# Design review: a minibinder against a Burkholderia NTF2 fold immunity protein

The target is an NTF2 fold immunity protein from Burkholderia.

Target sequence: MQLPMTGGEMTPTERLTTFIADMLRWETALEAKRRALRGNQNSSVHEQMLTDARDALNQIFTEHLSAKALATKAQSRLDLLPSGRPPEFAQQVLDDTESKVGKTIYIETFNEKGLAQRLRYALVMEHDEPKIDAVYDWRRSTNKWEKQESI

Starting binder sequence: MLSEEEYARRYYEMRGDGPATAAPFYRILRRLLRSRRAAGPGAPPSPAEREDAERLEVLYRRYLEEQ

The two are predicted to dock like this:
């Protein structure tokens, strides 16, 4: 018998894993809708698709991002609504990479497709919940983590 | 590494399939061009700029493969 998990404290790894899953679902659904609407000349159908996608993305960001990241790092993706193949969020969370520096928790991901990109997410606690605060791109050219301007 | 004009041609080619198709390319290109402009005319590409140029090549090649 499994005891119910009441009072739902989410770990930093669970937060990141859920965020990436939500983003992947969002990205692939948007790409599928764009493909289905190729050739459709009705501009209001396209505008409704983009409005719905933006609203859904904003909900994902509101749930998972810190207040600072929501205010300073969310707008570019909300404006551009990028989707493509392979998906940017086909990322594997690397559980064995979690570390804490001060009050910040860092967890890495890897996307083996496309750009073969290593990322590092910074998470902070807000009201006793882990929230995504920033993301860093591993730069092979300099062997350094470089903070991305947007999530 | 390509000229700004050559990158713009690729961007607008990709954008012809919709802004979202070009958006990942645009995000990297914007960073690359900002860095190039800060470096000034005639400066050789930095290692980070060459890395971004390589990423732009990967994204463009993927786009062509989907055509």

All structures and binding effects described here are computed predictions, not measurements.

## Step 1: Arg31Tyr, Glu51Asn and Arg55His

Binder Arg31, in helix 2, and Arg55, in helix 3, form salt bridges with target Asp137. Binder Glu51, also in helix 3, pairs with target Arg139 and hydrogen bonds to Ser141 and the backbone of Arg140 and Ser141. The binder is altered at all three positions, and its predicted grip is greatly loosened.

The variant cannot be placed reliably on the target. Losing the charge pairs is a likely cause, though no single mutation can be blamed. The starting design remains the incumbent, the best so far.

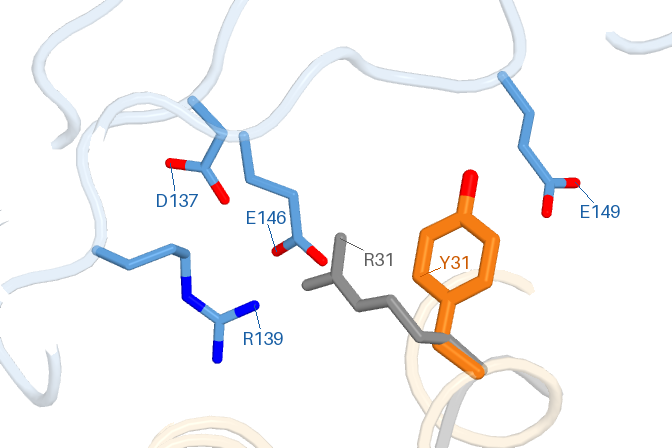
Arg31Tyr overlaid on the earlier pose near target Asp137 and Arg139, with the old side chain gray, the new one orange and target residues blue. Throughout, dashed lines are the polar contacts of just the one model drawn; a bond that most other predictions lack is treated as absent in the text.

## Step 2: Glu51Arg

This mutation reverses the charge of the binder glutamate that lies against target Arg139 and Ser141. Put simply, Glu51Arg is predicted to make the binder stick less tightly, and it is dropped.

No dependable bound structure emerges. An arginine here would face the positive charge of target Arg139, probably turning attraction into repulsion.

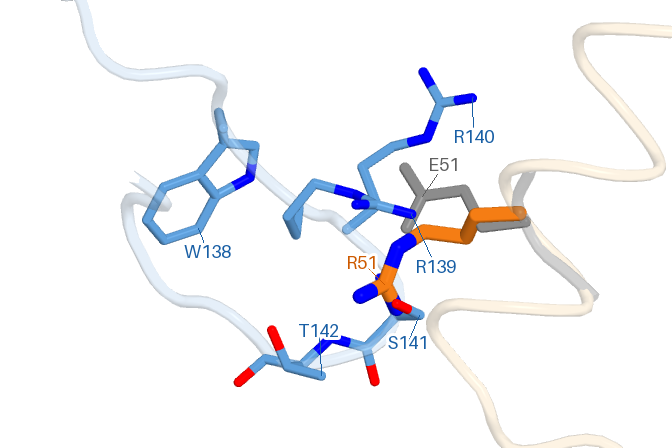
Glu51Arg overlaid on the earlier pose beside target Arg139, Arg140 and Ser141.

## Step 3: Ala20Leu and Glu51Arg

The same reversal opposite target Arg139 comes with a larger side chain at binder Ala20, a helix 2 residue that grazes target Arg34 and Leu80 through Ser83. Following both mutations, the binder is expected to bind more weakly, so the incumbent stands.

The new contacts are uncertain. Glu51Arg is unfavorable alone, and the leucine evidently does not rescue it.

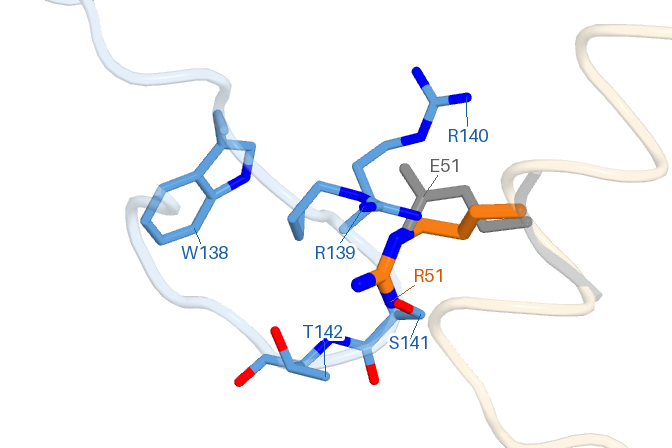
Glu51Arg superimposed on the earlier pose, with target Trp138 through Thr142.

## Step 4: Gly18Asp and Thr21Arg

Binder Gly18 sits in a loop with no lasting target contact, while Thr21, in helix 2, only brushes target Ser83. Against the incumbent, the advantage in predicted binding goes to the variant, and both mutations carry forward.

Asp18 makes a salt bridge with target Arg34, while Arg21 lies near the similarly charged target Arg38. The new pair may outweigh that repulsion, but this step does not separate the two mutations.

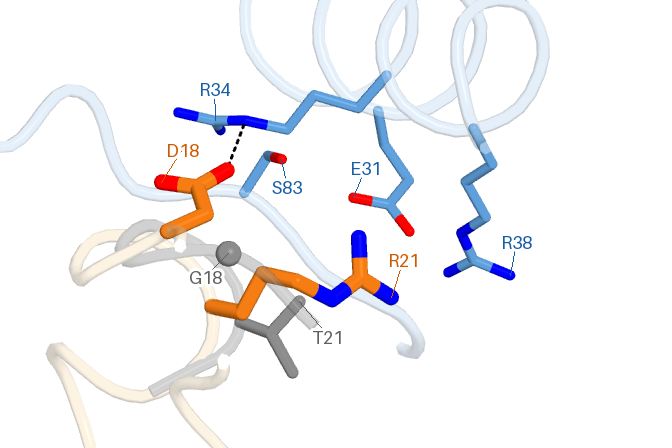
Gly18Asp and Thr21Arg with target Glu31, Arg34, Arg38 and Ser83.

## Step 5: Arg21Leu

Leucine replaces the binder arginine that sits close to target Arg38. Under Arg21Leu, computed binding is worse, and the arginine stays.

Leu21 makes only glancing contact with target Arg85. Removing a like charge is therefore not automatically helpful; a long, polar side chain may suit this charged surface better than a hydrophobic one.

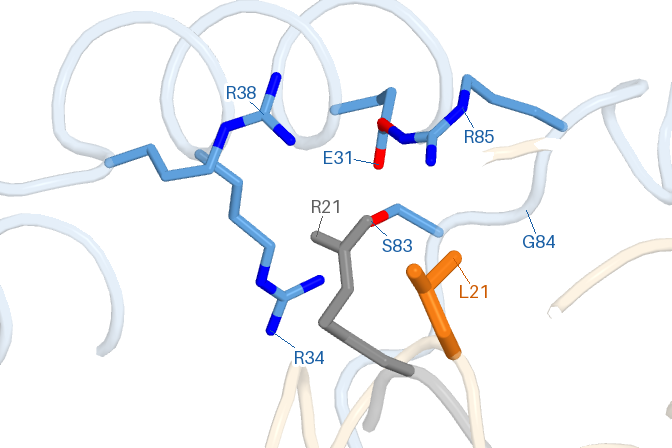
Arg21Leu among target Arg34, Arg38, Ser83 and Arg85.

## Step 6: Pro24Gln, Arg31Lys and Glu49Asp

Binder Pro24 in helix 2 and Glu49 in helix 3 have no consistent target partners. In the incumbent, binder Arg31 pairs with target Glu146 near Arg139. These three mutations alter the binder, and its modelled grip is thereby tightened. All three carry forward.

Lys31 keeps the salt bridge and adds a hydrogen bond to target Gln148. Gln24 skims target Pro82, Gly84 and Glu88, and Asp49 stays out of contact. Elsewhere, binder Tyr26 and Arg27 settle against target Leu80, while binder Arg55 loses its hydrogen bond to the target Trp138 backbone. Replacing proline may let helix 2 seat better, though the credit cannot be divided.

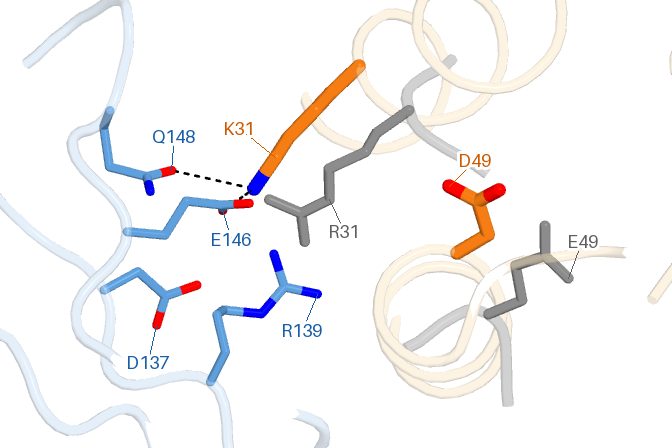
Arg31Lys and Glu49Asp with target Asp137, Arg139, Glu146 and Gln148.

## Step 7: Pro19Ser

Binder Pro19, at the start of helix 2, lightly touches target Arg34. Put simply, serine here makes the binder stick far less tightly in the prediction, and proline is retained.

Ser19 hydrogen bonds to target Arg34 and the Ser83 backbone. However, binder Tyr26 and Arg27 leave target Leu80, and Arg27 loses its hydrogen bond to target Ser150. The rigid proline probably helps position the helix, which may matter more than new local bonds.

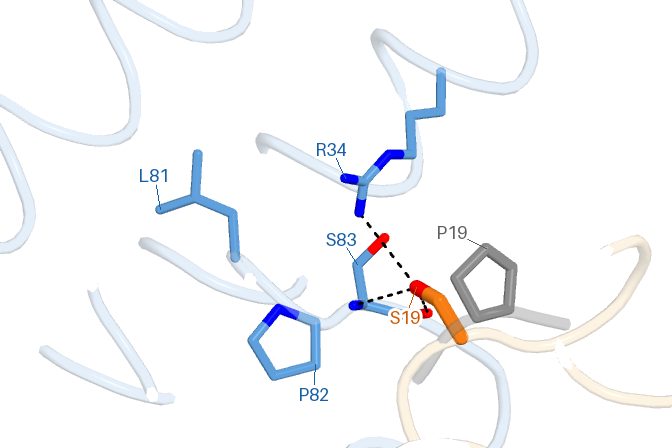
Pro19Ser, with the old binder overlaid on the new pose, near target Arg34 and Leu81 through Ser83.

## Step 8: Arg34Lys and Glu51Arg

Binder Arg34, in helix 2, forms a salt bridge with target Glu149, as binder Glu51 does with target Arg139. Following these mutations, the binder is predicted to bind far more weakly, and neither is kept.

The bound arrangement is unresolved. Charge reversal at position 51 is again a plausible cause, while the lysine's share is unknown.

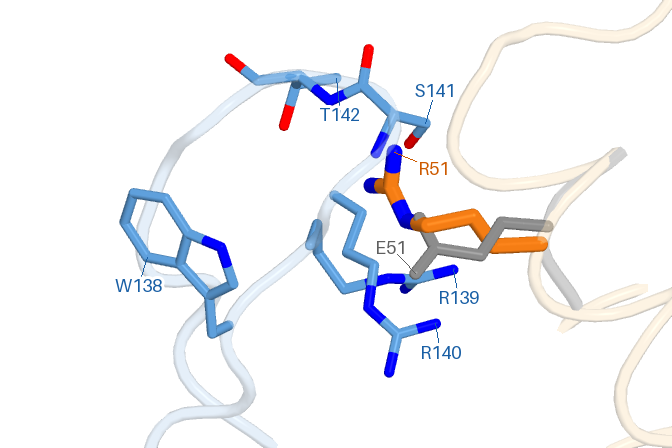
Glu51Arg laid onto the earlier pose next to target Arg139 and Ser141.

## Step 9: Val58Ile

Binder Val58, in helix 3, rests against target Leu115. Between Val58Ile and the incumbent, computed binding favors the variant, which becomes the new incumbent.

Ile58 keeps the same partner, and binder Arg27 gains contact with target Pro82. Isoleucine adds one carbon while keeping valine's branching near the backbone, so it may fill the space beside Leu115 more fully.

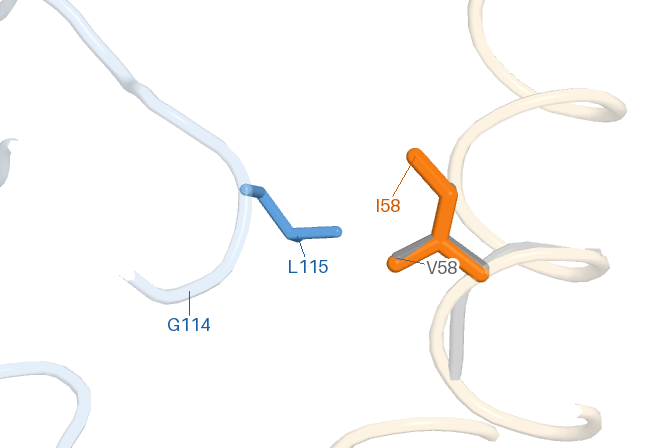
Val58Ile beside target Gly114 and Leu115.

## Step 10: Arg21Ser and Ile58Leu

Binder Arg21 now lies along target Gly84 and Arg85, and binder Ile58 meets target Leu115. Under this pair of mutations, predicted binding is much worse, and both are discarded.

Leu58 still meets Leu115, but Ser21 scarcely reaches target Ser83 and Arg85. The backbone hydrogen bond between binder Ala20 and target Ser83 disappears, as does the packing of binder Glu66 against Arg85. Lost reach at position 21 would agree with step 5, although the changed shape at 58 may contribute.

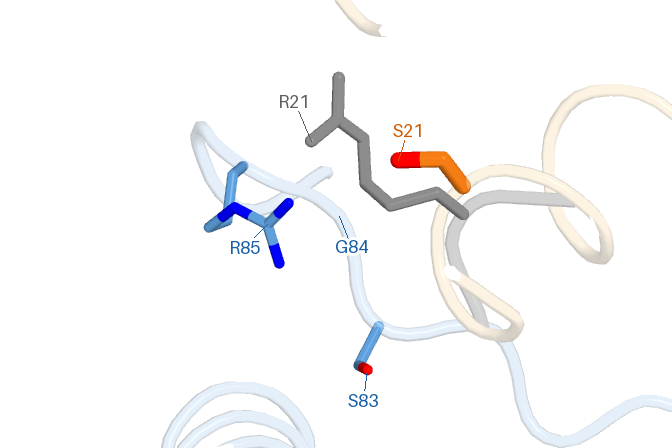
Arg21Ser with target Ser83, Gly84 and Arg85.

## Step 11: Arg27Val

From helix 2, binder Arg27 lies across target Leu80 and Pro82, hydrogen bonds to Ser76 and Ser150, and pairs with Glu88 despite nearby Arg77. Altering it to valine loosens the binder's predicted grip, so the incumbent holds.

Val27 only grazes Leu80, and binder contacts with target Ser83 and Arg85 also fall away. Arginine seems to serve twice here, its carbon chain covering a hydrophobic patch and its charged tip reaching polar partners.

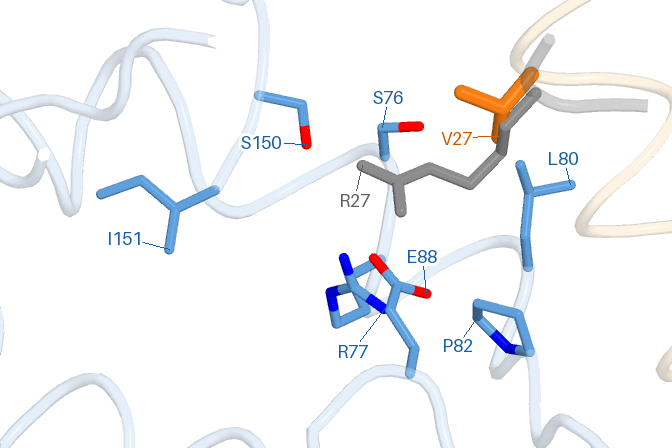
Arg27Val with target Ser76, Leu80, Pro82, Glu88 and Ser150.

## Step 12: Tyr26Gln, Arg27Lys and Arg34Glu

Binder Tyr26 and Arg27 share target Leu80, Arg27 also pairs with target Glu88, and binder Arg34 pairs with target Glu149. Put simply, these mutations are expected to make the binder stick much less tightly. None is adopted.

Gln26 and Glu34 find no stable partners, and Lys27 merely skirts target Gln148 and Ser150. Keeping a positive charge at 27 does not preserve its contacts in this combination. The loss probably reflects helix 2 giving up packing and salt bridges together.

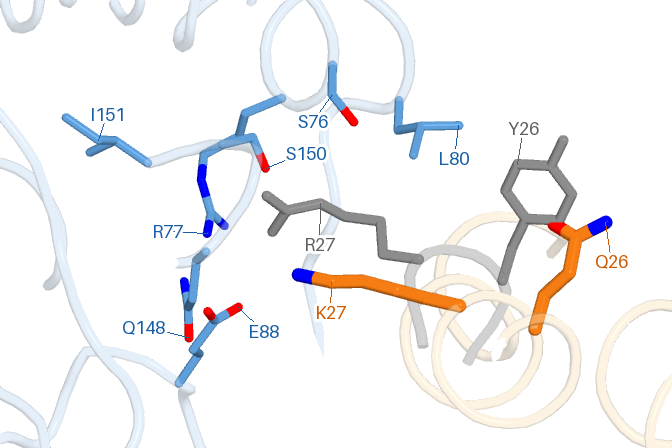
Arg27Lys and Tyr26Gln with target Leu80, Glu88, Gln148 and Ser150.

## Step 13: Glu51Met

Methionine, similar in length but nonpolar, replaces the binder glutamate that engages target Arg139 through Ser141. Following Glu51Met, the binder is computed to bind far more weakly, and glutamate stays.

No trustworthy placement is found. Since methionine introduces no positive charge, repulsion cannot be the whole explanation at this position. The carboxylate's own salt bridge and hydrogen bonds appear to matter.

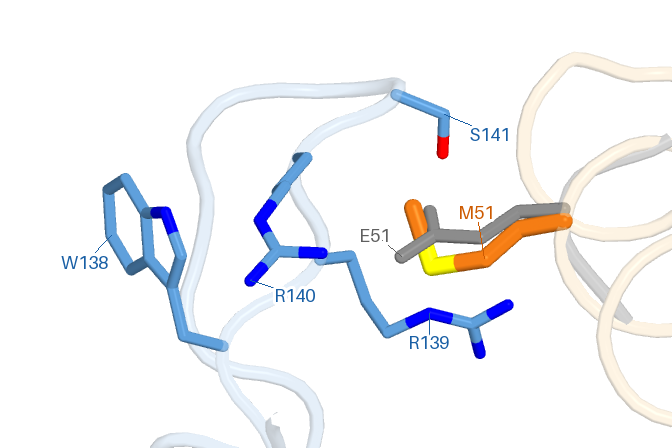
Glu51Met overlaid on the earlier pose, with target Trp138 through Ser141.

## Step 14: Gln24Glu and Lys31His

Binder Gln24 lightly contacts target Pro82 through Gly84 and Glu88, while binder Lys31 pairs with target Glu146. Under these mutations, modelled binding is far worse, leaving the incumbent in place.

His31 offers Glu146 a hydrogen bond instead of a salt bridge. Glu24 now brushes target Leu115 and Gln117, and contacts with target Ser76, Ser83 and Arg85 are lost, suggesting a shifted binder. Either the missing charge pair or an acid placed near Glu88 could be responsible.

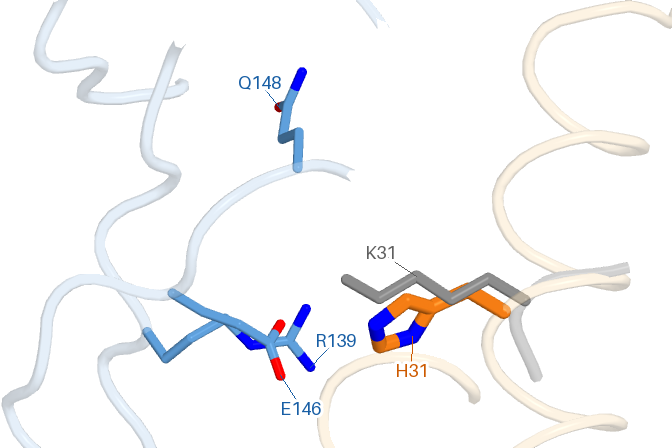
Lys31His with target Arg139, Glu146 and Gln148.

## Step 15: Leu59Ile

Binder Leu59, in helix 3, sits against target Leu115. Comparing Leu59Ile with the incumbent gives a large advantage in predicted binding to the incumbent.

Ile59 still contacts Leu115, so the local contacts do not explain the size of the loss. Farther away, binder Lys31 gains a hydrogen bond to target Gln148, but binder Ala20 loses its bond to target Ser83 and Arg21 its packing against target Arg85. Different branching may shift how the helices sit.

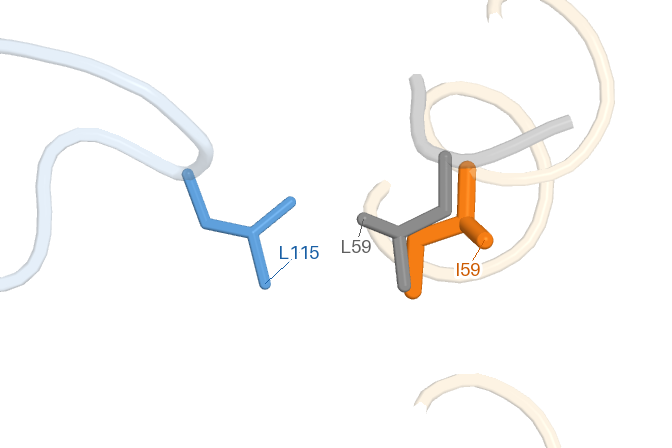
Leu59Ile beside target Leu115.

## Step 16: Asp18Gln, Ala20Leu and Arg30Thr

In the incumbent, binder Asp18 pairs with target Arg85. Binder Ala20 nestles against target Arg34 and Ser83, and binder Arg30, in helix 2, hydrogen bonds to target Ser76. Altering all three greatly loosens the expected grip, and the variant is set aside.

Gln18 rests on target Arg34, Leu20 moves onto target Leu80, and Thr30 has no regular partner. Binder Arg21 trades target Arg85 for a salt bridge with target Glu31, while binder Tyr26 leaves Leu80. The bulkier leucine may displace helix 2, but its effect is not isolated.

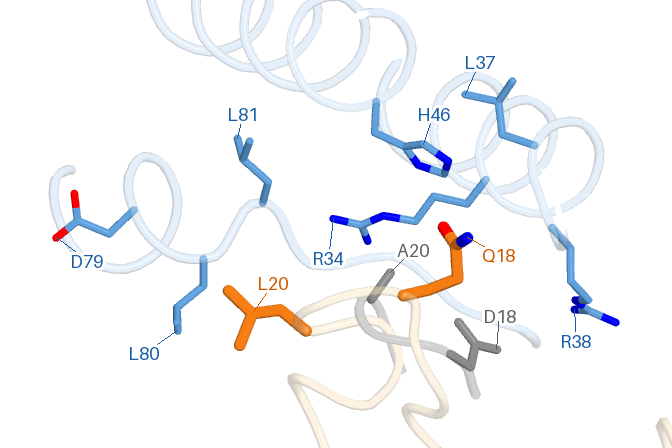
Ala20Leu and Asp18Gln with target Arg34, Arg38, Leu80 and Leu81.

## Step 17: Tyr26Asn, Arg30Ile and Arg55Glu

Binder Tyr26 and Arg30 contact target Leu80 and Ser76, respectively. Binder Arg55 lies over target Leu115 and Gln117 and pairs with Asp137. Put simply, the mutations are predicted to make the binder stick far less tightly, and they are dropped.

The variant's position on the target is uncertain. An acid facing Asp137 is probably unfavorable, and the helix 2 changes may add to the cost.

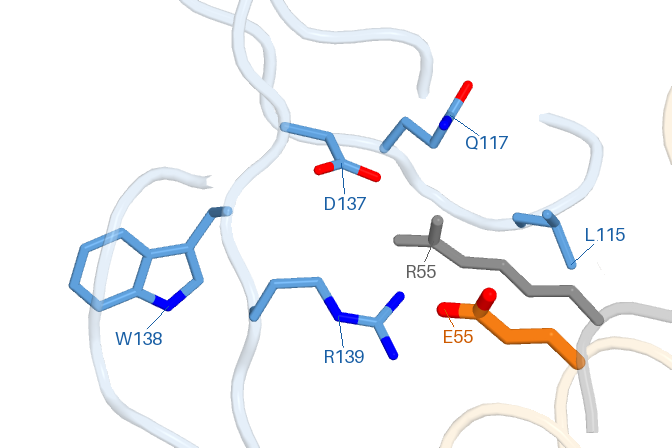
Arg55Glu with target Leu115, Gln117, Asp137 and Arg139.

## Step 18: Asp52Tyr

Binder Asp52, in helix 3, joins Glu51 in pairing with target Arg139. Following Asp52Tyr, the binder is expected to bind much more weakly, so aspartate remains.

The new contacts cannot be assigned with confidence. Tyrosine removes a charge and adds a bulky ring, either of which could disrupt the arrangement around Arg139.

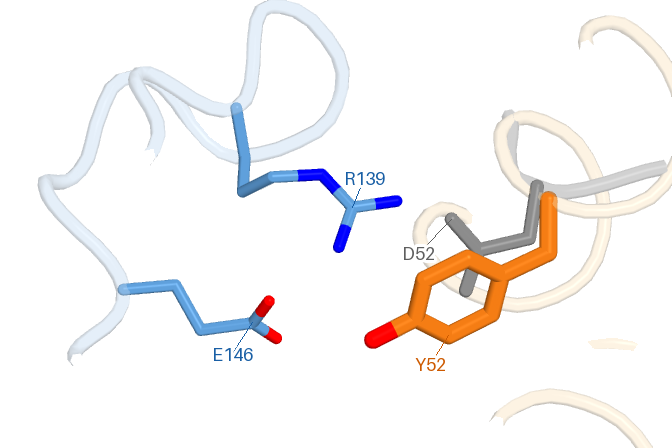
Asp52Tyr overlaid on the earlier pose near target Arg139 and Glu146.

## Step 19: Arg27Ile, Glu51Gln and Arg55Tyr

Binder Arg27, Glu51 and Arg55 form salt bridges with target Glu88, Arg139 and Asp137, respectively. Under these neutral replacements, computed binding is far worse, and the incumbent is unchanged.

Ile27 still covers target Leu80 and Pro82. Gln51 hydrogen bonds to the target backbone at Trp138 and Arg140, and Tyr55 lies on target Leu115 and Gln117 while hydrogen bonding to Asp137. These plausible contacts apparently cannot make up for the missing salt bridges and the contacts lost at target Ser83 and Arg85.

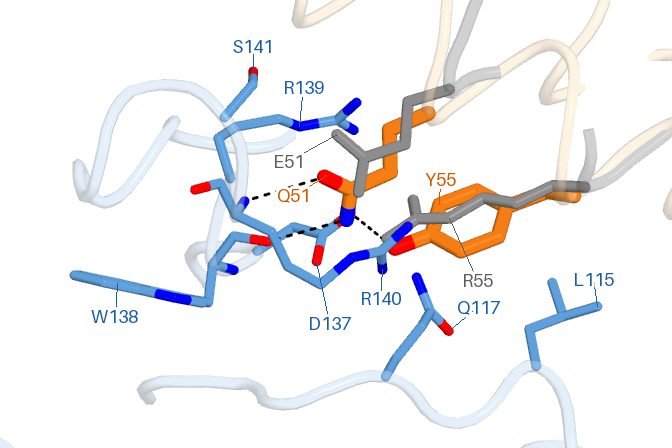
Glu51Gln and Arg55Tyr with target Leu115, Gln117 and Asp137 through Ser141.

## The final design

The best design comes from step 9 and carries Gly18Asp, Thr21Arg, Pro24Gln, Arg31Lys, Glu49Asp and Val58Ile. Its predicted binding is far better than that of the starting design, and its interface is modelled with confidence.

Final binder sequence: MLSEEEYARRYYEMRGDDPARAAQFYRILRKLLRSRRAAGPGAPPSPADREDAERLEILYRRYLEEQ

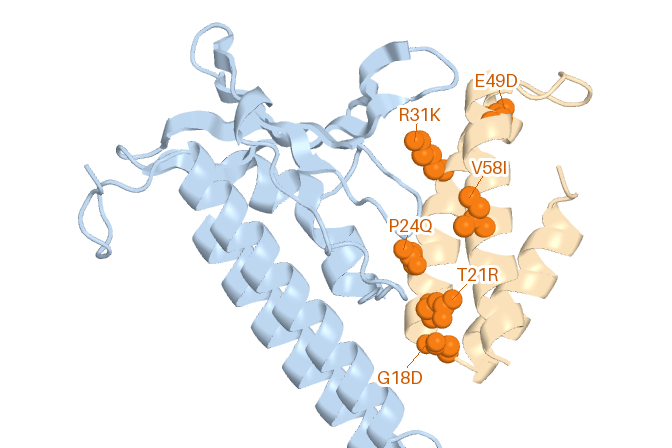
The final complex, with the target pale blue, the binder pale orange and side chains that differ from the start as orange spheres.

## What this target wants from a binder

On helix 3, the predictions favor acidic side chains at binder positions 51 and 52, facing target Arg139. Single mutations support both, and every variant lacking Glu51 fares worse. Binder Arg55 opposite target Asp137 also appears useful, although it is only changed in combinations. Beside target Leu115, hydrophobic shape seems to matter: isoleucine is favored over valine at 58, but leucine over isoleucine at 59.

On helix 2, the predictions favor proline at 19, arginine at 21 along target Gly84 and Arg85, and arginine at 27 to cover target Leu80 and Pro82 while reaching Glu88. Support is less direct for the binder's small Ala20 against target Ser83, aromatic Tyr26 on target Leu80, positive Lys31 and Arg34 facing target Glu146 and Glu149, and acidic Asp18 in the preceding loop.

The predictions disfavor neutralizing or reversing the charges that form the central salt bridges, and shortening the binder arginines at 21 and 27. They also argue against judging a mutation by its own contacts, since a new hydrogen bond or a conservative swap can coincide with lost contacts along target Leu80 through Arg85.